The target is a rhodanese domain-containing protein from the fungal class Microbotryomycetes. The site is made mostly of loops, including a stretch near the N-terminus, with a helix bearing two lysines along one side.

Target sequence: MAQQPEETPWHAAFPTPSRSLADSSLATISAEELRKKVEEQSDMFKRDFLVVDVRRTDFEDAFIKGAVNLPAHSFYPTLPSLLPILSRYRAVIFHCQSSSGRGPRCAGWYQDALDEANISKEQSQAVVLTGGIKAWVKAYGDDENVTVKLGDNGRKM

The binder is a nanobody, which starts as: EVQLLESGGGEVQPGGSLRLSCAASGFTFSNADMSWYRQAPGKQREWVSIIFRNGATFYAESVKGRFTISRDNAKNTLYLQMSSLRAEDTAVYYCARDKNYDDDYDYYYPYDYWGQGTLVTVKP

The two are predicted to dock like this:
Amino acid sequence: MAQQPEETPWHAAFPTPSRSLADSSLATISAEELRKKVEEQSDMFKRDFLVVDVRRTDFEDAFIKGAVNLPAHSFYPTLPSLLPILSRYRAVIFHCQSSSGRGPRCAGWYQDALDEANISKEQSQAVVLTGGIKAWVKAYGDDENVTVKLGDNGRKM
Amino acid sequence: EVQLLESGGGEVQPGGSLRLSCAASGFTFSNADMSWYRQAPGKQREWVSIIFRNGATFYAESVKGRFTISRDNAKNTLYLQMSSLRAEDTAVYYCARDKNYDDDYDYYYPYDYWGQGTLVTVKP
């Protein structure tokens, strides 16, 4: 069975974020800019940014070195617990496959949560990686300094 | 069934321009991320450019500034405008629908689909 028409979108159970890419109210970062950050801040214990990969069923092939996988489908309900953890990073950088849906949605939810908690952008802000993992892998998929290939045991190749 | 039909290839002098087209059918074009790839004789197929469903574009370093990818969702057509062509651009160019994820309904389509290709020859 390919698709089931007339299903409710998974995100319909949750509020619409107040910010989007369409109205330019979400901060963005390019793959080239993020590559530089990943290389320059190679010590994961000292990084001031975190990449949040929100893929679920399509989490395959590769991910950005140092990223955590927090699937979009559970992000909103678990956000109250995540906020104290994530808000320790100056930039929390969200992406999905192409950063056209799940990534911006989670970034919007995160920024709304920061605003509701009166956490300033100097402390933490939501950022969207443009082009998602697709653009990343096309540019940097073979660069082991910035990309982890999913192969042996789902960790370092 | 997914169908991708490239056209617009041909012979061109160095420094010249060509516009490639790809007519798409068998899927909802506006929900797809679309790419161009190329394969020169004796070489592996290499990625050239991608345009996402939201319009964002990315290019391989070798073509950046010379090639422009675009789409017309009303005509289900993908384009590649090539300018400042060089001998190393000689290749068969393929339209591709990238593996796709439906962000609203959690459907993952893990297969790329390819056209038959159109030959671009840049004369010495």

All structures and binding outcomes here come from computation, and none has been measured. Residues are numbered sequentially along each chain, not by an antibody scheme. Every mutation is in the binder, and each mutant is built on and compared with the incumbent, the best design so far.

At the start, the binder's Asp33 and Asp98 pair with target Lys134 and Lys138 respectively, while CDR2 lies against the same helix. CDR3 spreads aspartates and tyrosines across the target's loops.

We begin with D103N/Y105S/Y109V. Binder Asp103 forms a salt bridge with target Arg102, rests on Gly101 and makes a backbone hydrogen bond with Trp10. Binder Tyr105 lies along target Glu7, Thr8 and Pro9, while Tyr109 has no regular partner. The computed result is much weaker binding, and the mutant cannot be placed reliably on the target. Losing both a charge and a packing ring is a plausible cause.

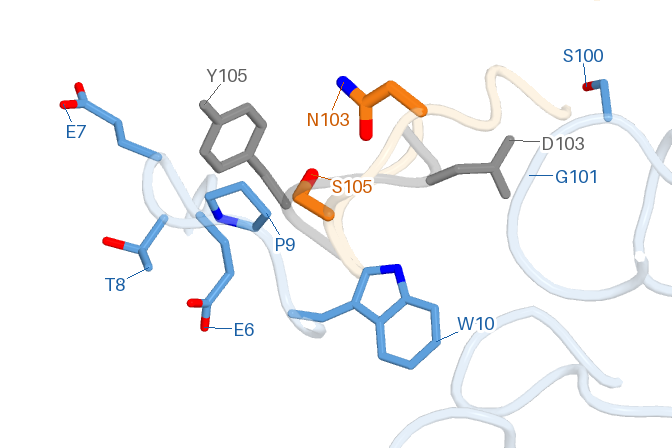
D103N and Y105S near target Glu7 to Trp10, with old side chains gray, new ones orange and target residues blue. These views use one predicted model apiece and draw its polar contacts as dashes; the discussion ignores those that don't recur across predictions.

D103S/Y107S changes the same aspartate along with Tyr107, which hydrogen-bonds to target Glu7. Put simply, the pair is predicted to make the binder stick far less tightly. No dependable pose emerges. Serine cannot supply the salt bridge, though either mutation could be responsible.

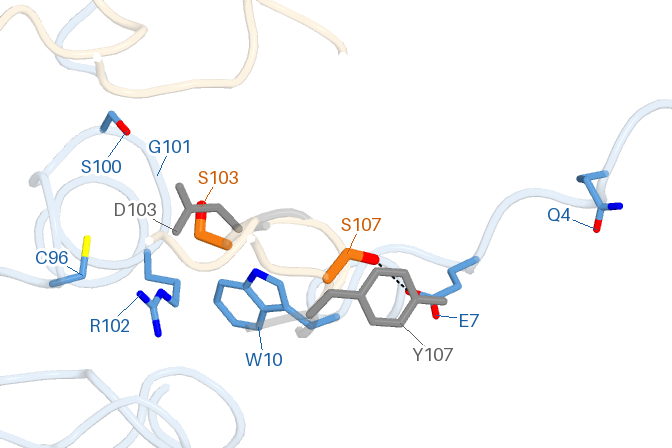
D103S and Y107S with target Glu7, Trp10 and Arg102.

In F58L/D98E, the old phenylalanine covers target Gly131 and Ala135, and the old aspartate pairs with target Lys138. Predicted affinity rises above the incumbent's, so both mutations are carried forward. Leu58 keeps the alanine contact, Glu98 keeps the salt bridge, and binder Asp33 gains a hydrogen bond to target Ser98. A smaller hydrophobe and a longer acid may seat the binder more comfortably on the helix.

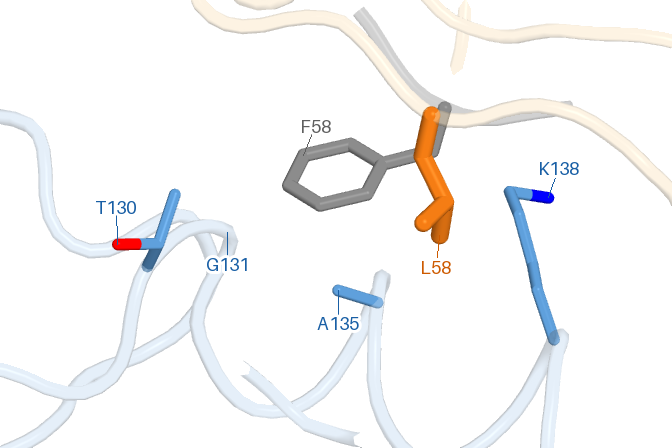
F58L beside target Gly131 and Ala135.

Next consider S35T/I50L/N54D. Ile50 rests on target Lys138, which binder Ser35 only grazes, and Asn54 brushes target Leu21, Ser99 and Ser100. Modelled binding is essentially unaffected, and the incumbent stays. Leu50 lightly touches both target lysines, while Thr35 and Asp54 hold no lasting contact. Two of these positions had little contact to lose, which may explain the tolerance.

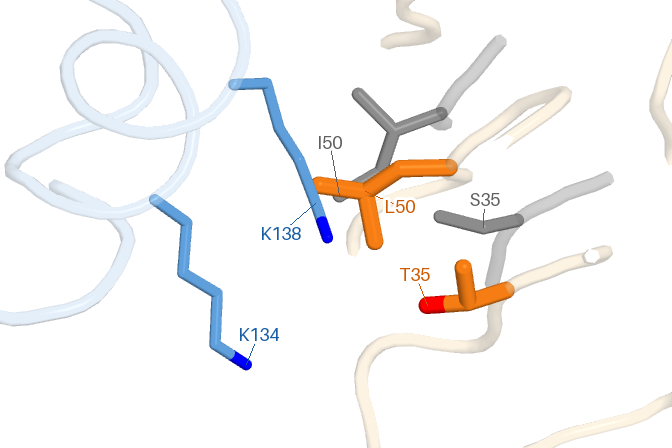
I50L and S35T with target Lys134 and Lys138.

L58F restores phenylalanine in place of the leucine lying on target Ala135. Against the incumbent, the prediction is worse. The ring regains target Gly131, but the bond from binder Asp33 to target Ser98 disappears. This single change shows that leucine is preferred among these particular neighbours, even though the ring touches more of the target.

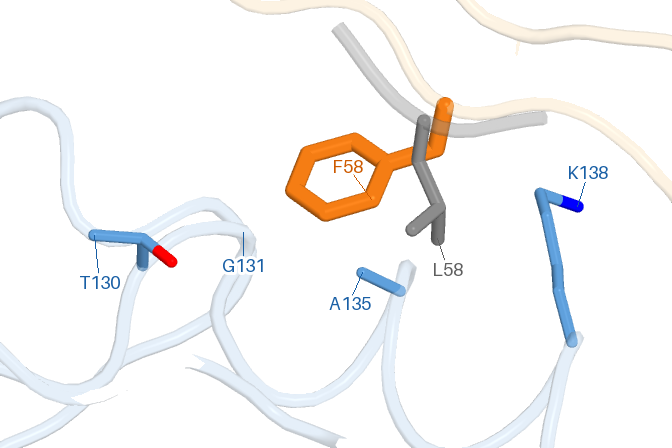
L58F beside target Gly131 and Ala135.

D33E/F52H/D106N alters three well-connected residues. Asp33 binds target Ser98 and Lys134, and Phe52 sits on target Ser98, Gly131, Lys134 and Ala135. Asp106 pairs with target Arg56 and also meets Thr57 and His73. Computation gives much weaker binding, with no trustworthy placement. A longer acid, a more polar ring and a lost charge could each contribute.

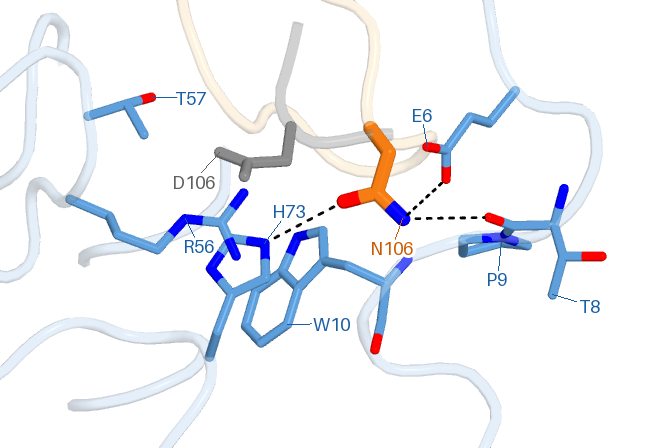
D106N with target Arg56, Thr57 and His73.

N54L/L58V replaces the lightly engaged asparagine and the leucine on target Ala135. The binder is expected to stick about as before, so neither is kept. Leu54 settles on target Ser100, while the shorter Val58 scarcely reaches the alanine. A small gain may cancel a small loss.

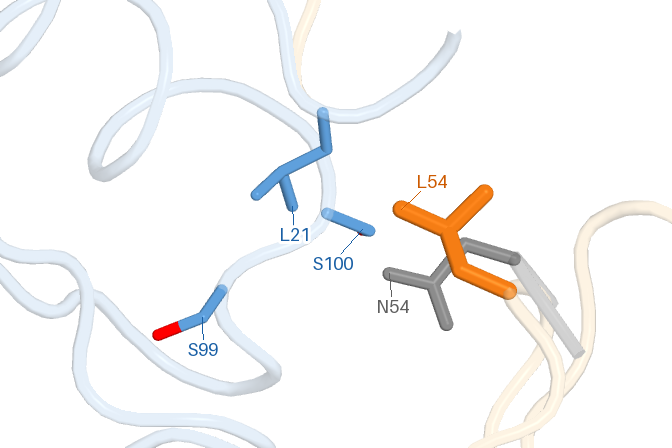
N54L near target Leu21, Ser99 and Ser100.

F52M/R53K/Y101N removes the Phe52 ring from the target helix. It also changes Arg53, which touches target Ser100 and lies near the like charge of Lys134, and Tyr101, which leans on target Asp58 and Arg102. Predicted affinity sinks far below the incumbent's, and the pose is uncertain. The loss of two aromatic surfaces is a likelier cause than the conservative lysine swap, but they are not tested apart.

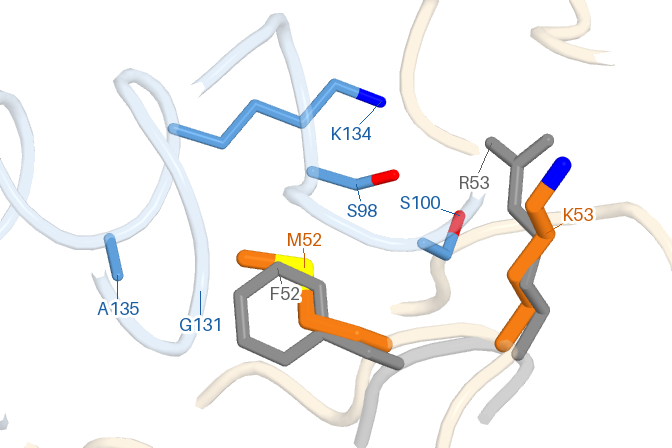
F52M and R53K with target Ser98, Ser100 and Lys134.

Now take F52S/D103F/D104T. Besides the ring on the helix and the acid at target Arg102, it changes Asp104, which touches target Pro9, pairs backbones with Trp10 and hydrogen-bonds to His11. Modelled binding is greatly diminished, and no convincing complex forms. Both the helix and loop contacts are probably disrupted.

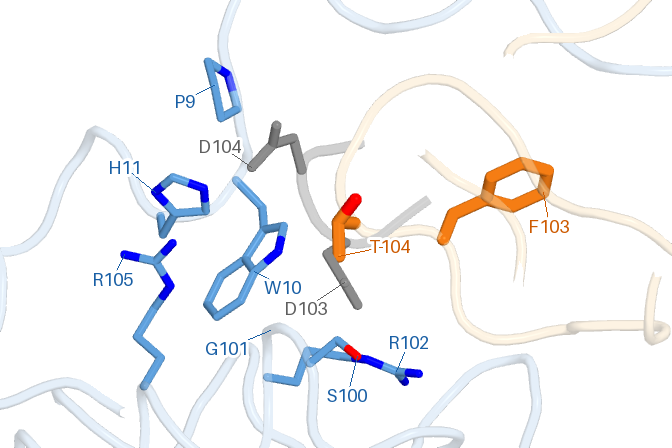
D103F and D104T laid onto the earlier design's pose, near target Trp10, His11 and Arg102.

In L58M/Y105K/Y107V, Leu58 starts on target Ala135, Tyr105 along target Glu6 to Pro9, and Tyr107 against target Gln4, Pro5 and the Glu6 backbone. The computed comparison with the incumbent comes out worse. Met58 reaches target Ala135 and Ala139, but Lys105 and Val107 find no stable partners. The target's N-terminal stretch seems to favor broad rings.

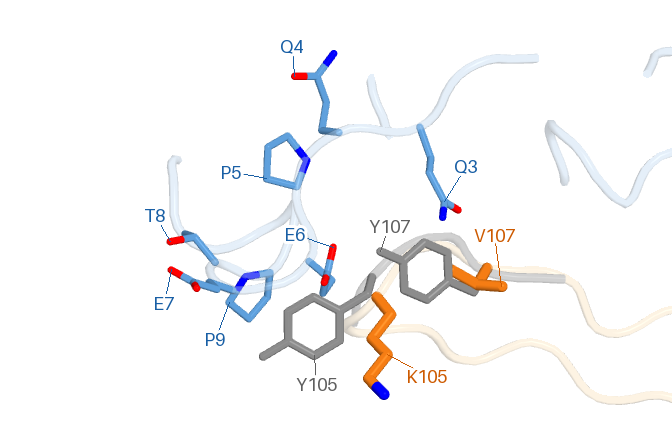
Y105K and Y107V along target Gln3 to Pro9.

N54F/Y107G enlarges the asparagine near target Ser100 and strips away the tyrosine at target Gln4 to Glu6. Weaker binding is computed. Phe54 lies against target Ser100, but Gly107 holds nothing, and binder Asp104 loses its packing on target Pro9. The new ring apparently fails to make up for the missing one, and glycine may also loosen CDR3.

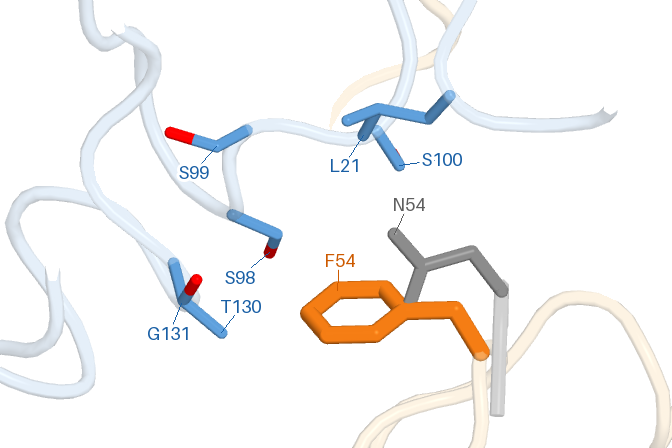
N54F near target Leu21, Ser99 and Ser100.

D104V/Y107L puts aliphatic side chains in place of the aspartate at target His11 and that same tyrosine. In short, the binder is predicted to hold on far less tightly. Val104 keeps the contacts with target Pro9 and Trp10 but loses the His11 hydrogen bond, and Leu107 rests only on target Glu6. Since valine or glycine at 107 accompanied smaller setbacks, the Asp104 side chain may matter considerably.

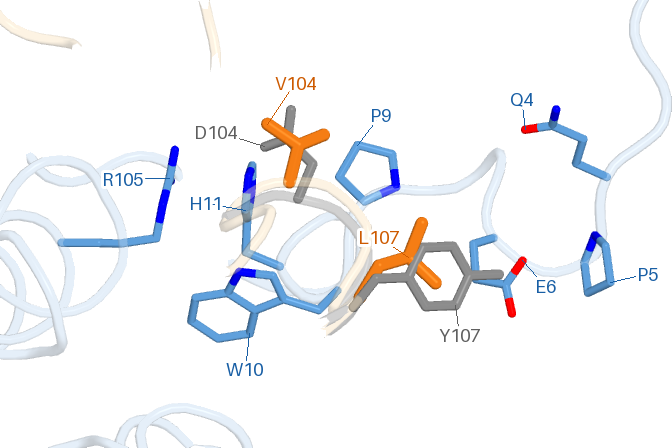
D104V and Y107L with target Glu6, Pro9, Trp10 and His11.

I50L/N54D/L58F recombines mutations seen earlier. Beforehand, Ile50 touches target Lys138, Asn54 skims the loop around target Ser100, and Leu58 touches target Ala135. Predicted affinity climbs above the incumbent's, and all three are carried forward. Leu50 now lies on target Lys134 and Ala135, Phe58 spans target Thr130, Gly131 and Ala135, and Asp54 remains peripheral. Phenylalanine at 58 was unfavorable alone, so its value appears to depend on its neighbours.

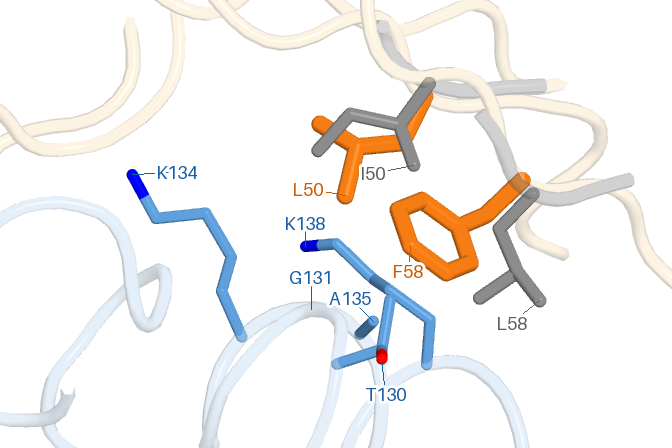
L58F and I50L against target Thr130, Gly131, Lys134 and Ala135.

S35W puts the largest side chain where serine just reaches target Lys138. Modelled binding is sharply diminished, with no well-defined pose. There is probably no room for an indole here, whereas the small threonine was tolerated in an earlier combination.

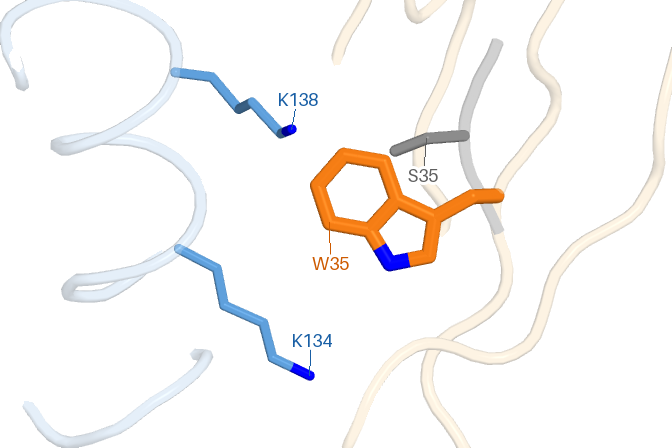
S35W near target Lys134 and Lys138.

L50I returns isoleucine in place of the leucine on target Lys134 and Ala135. Relative to the incumbent, the prediction is worse. Ile50 goes back to target Lys138, binder Phe58 loses target Thr130, and binder Glu98 no longer leans on target Lys134. This isolates a benefit of Leu50. The two residues are isomers, so the position of the branch likely governs how this patch fits.

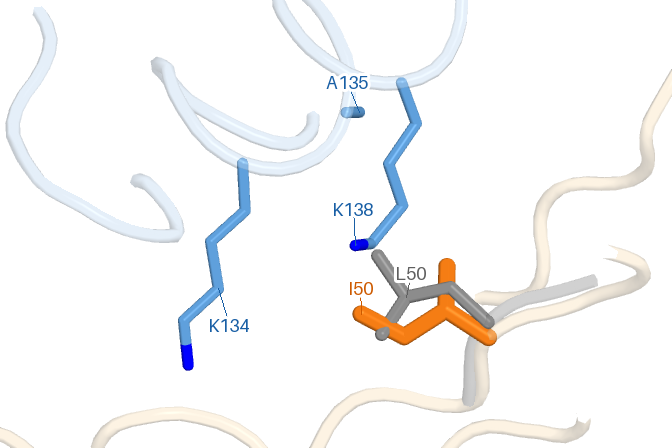
L50I with target Lys134, Ala135 and Lys138.

In D102A/Y105Q/P110L, Asp102 has no consistent partner, Tyr105 covers target Glu7 to Pro9, and Pro110 grazes target Glu60. Computed binding is much weaker. The binder shifts, Gln105 is left without a lasting contact, and binder Tyr101 lets go of target Arg102. The missing ring may be responsible, although the other two residues could help shape CDR3.

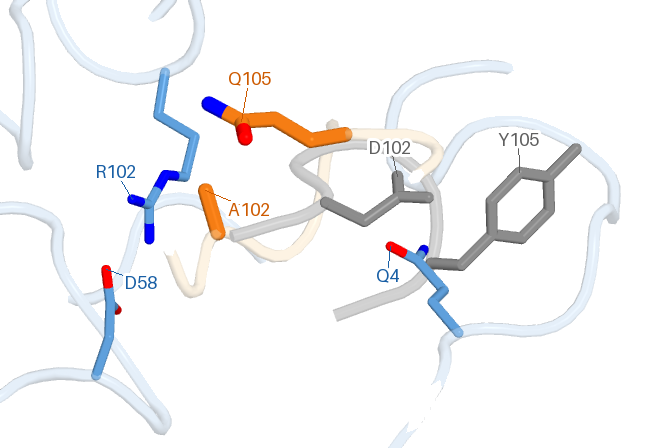
Y105Q and D102A with target Gln4, Asp58 and Arg102, the old binder laid onto the new pose.

F52V/D103N/Y105W changes the ring on target Ser98, Gly131 and Lys134, the acid paired with target Arg102, and the tyrosine along target Glu7 to Pro9. The binder is expected to stick far less tightly, and its position cannot be established. Every mutant altering Phe52 or Asp103 has fared similarly, so this says little about tryptophan at 105.

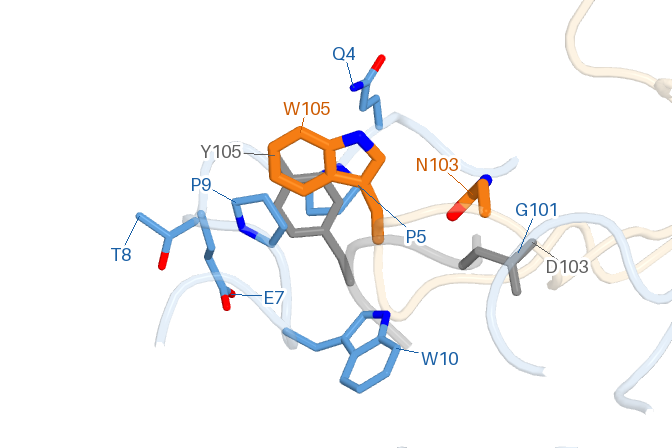
Y105W and D103N near target Glu7 to Trp10 and Gly101.

Y107W enlarges the ring that touches target Gln4 and hydrogen-bonds to Glu7. Predicted affinity rises above the incumbent's, and the mutation is kept. Trp107 only brushes target Pro5 and Thr57, while binder Tyr101 moves from target Asp58 and Arg102 to Gln97 and Ser98. Tryptophan's own contacts do not explain the gain, which may come from a rearrangement of CDR3.

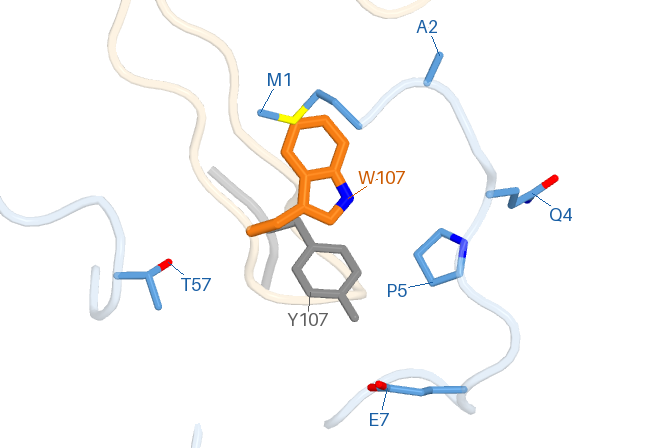
Y107W near target Gln4, Pro5, Glu7 and Thr57.

The best design overall is therefore I50L/N54D/D98E/Y107W, with position 58 back at phenylalanine. It is predicted to bind far better than the start, and its interface is modelled with confidence.

Final sequence: EVQLLESGGGEVQPGGSLRLSCAASGFTFSNADMSWYRQAPGKQREWVSLIFRDGATFYAESVKGRFTISRDNAKNTLYLQMSSLRAEDTAVYYCAREKNYDDDYDWYYPYDYWGQGTLVTVKP

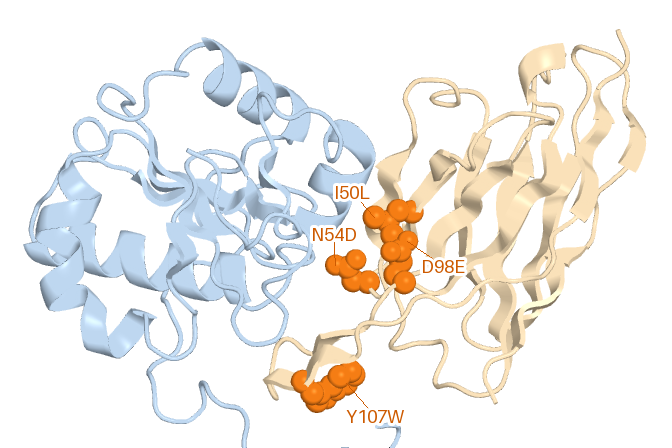
The final complex, with the target pale blue, the binder pale orange and the side chains that differ from the start as orange spheres.

At the target helix, the predictions favor acids at binder positions 33 and 98 to meet target Lys134 and Lys138, with binder Tyr37 and Trp47 also holding the latter. Beside them they favor a hydrophobic patch of binder Leu50, Phe52 and Phe58. Positions 50 and 58 are best chosen together, position 35 should avoid bulk, and position 54 appears permissive.

Across the loops, they favor aspartates at binder positions 103, 104 and 106, facing target Arg102, His11 and Arg56 respectively. They also favor aromatic rings at binder positions 101, 105 and 107, with tryptophan preferred at 107. Binder Lys99 and Tyr108 engage target Asp61 and Glu60 but are never varied. Designs that neutralize the CDR3 acids or trade these rings for non-aromatic side chains consistently fare worse. Those changes always come in combinations, so the advice to avoid them is firmer for the group than for any one position.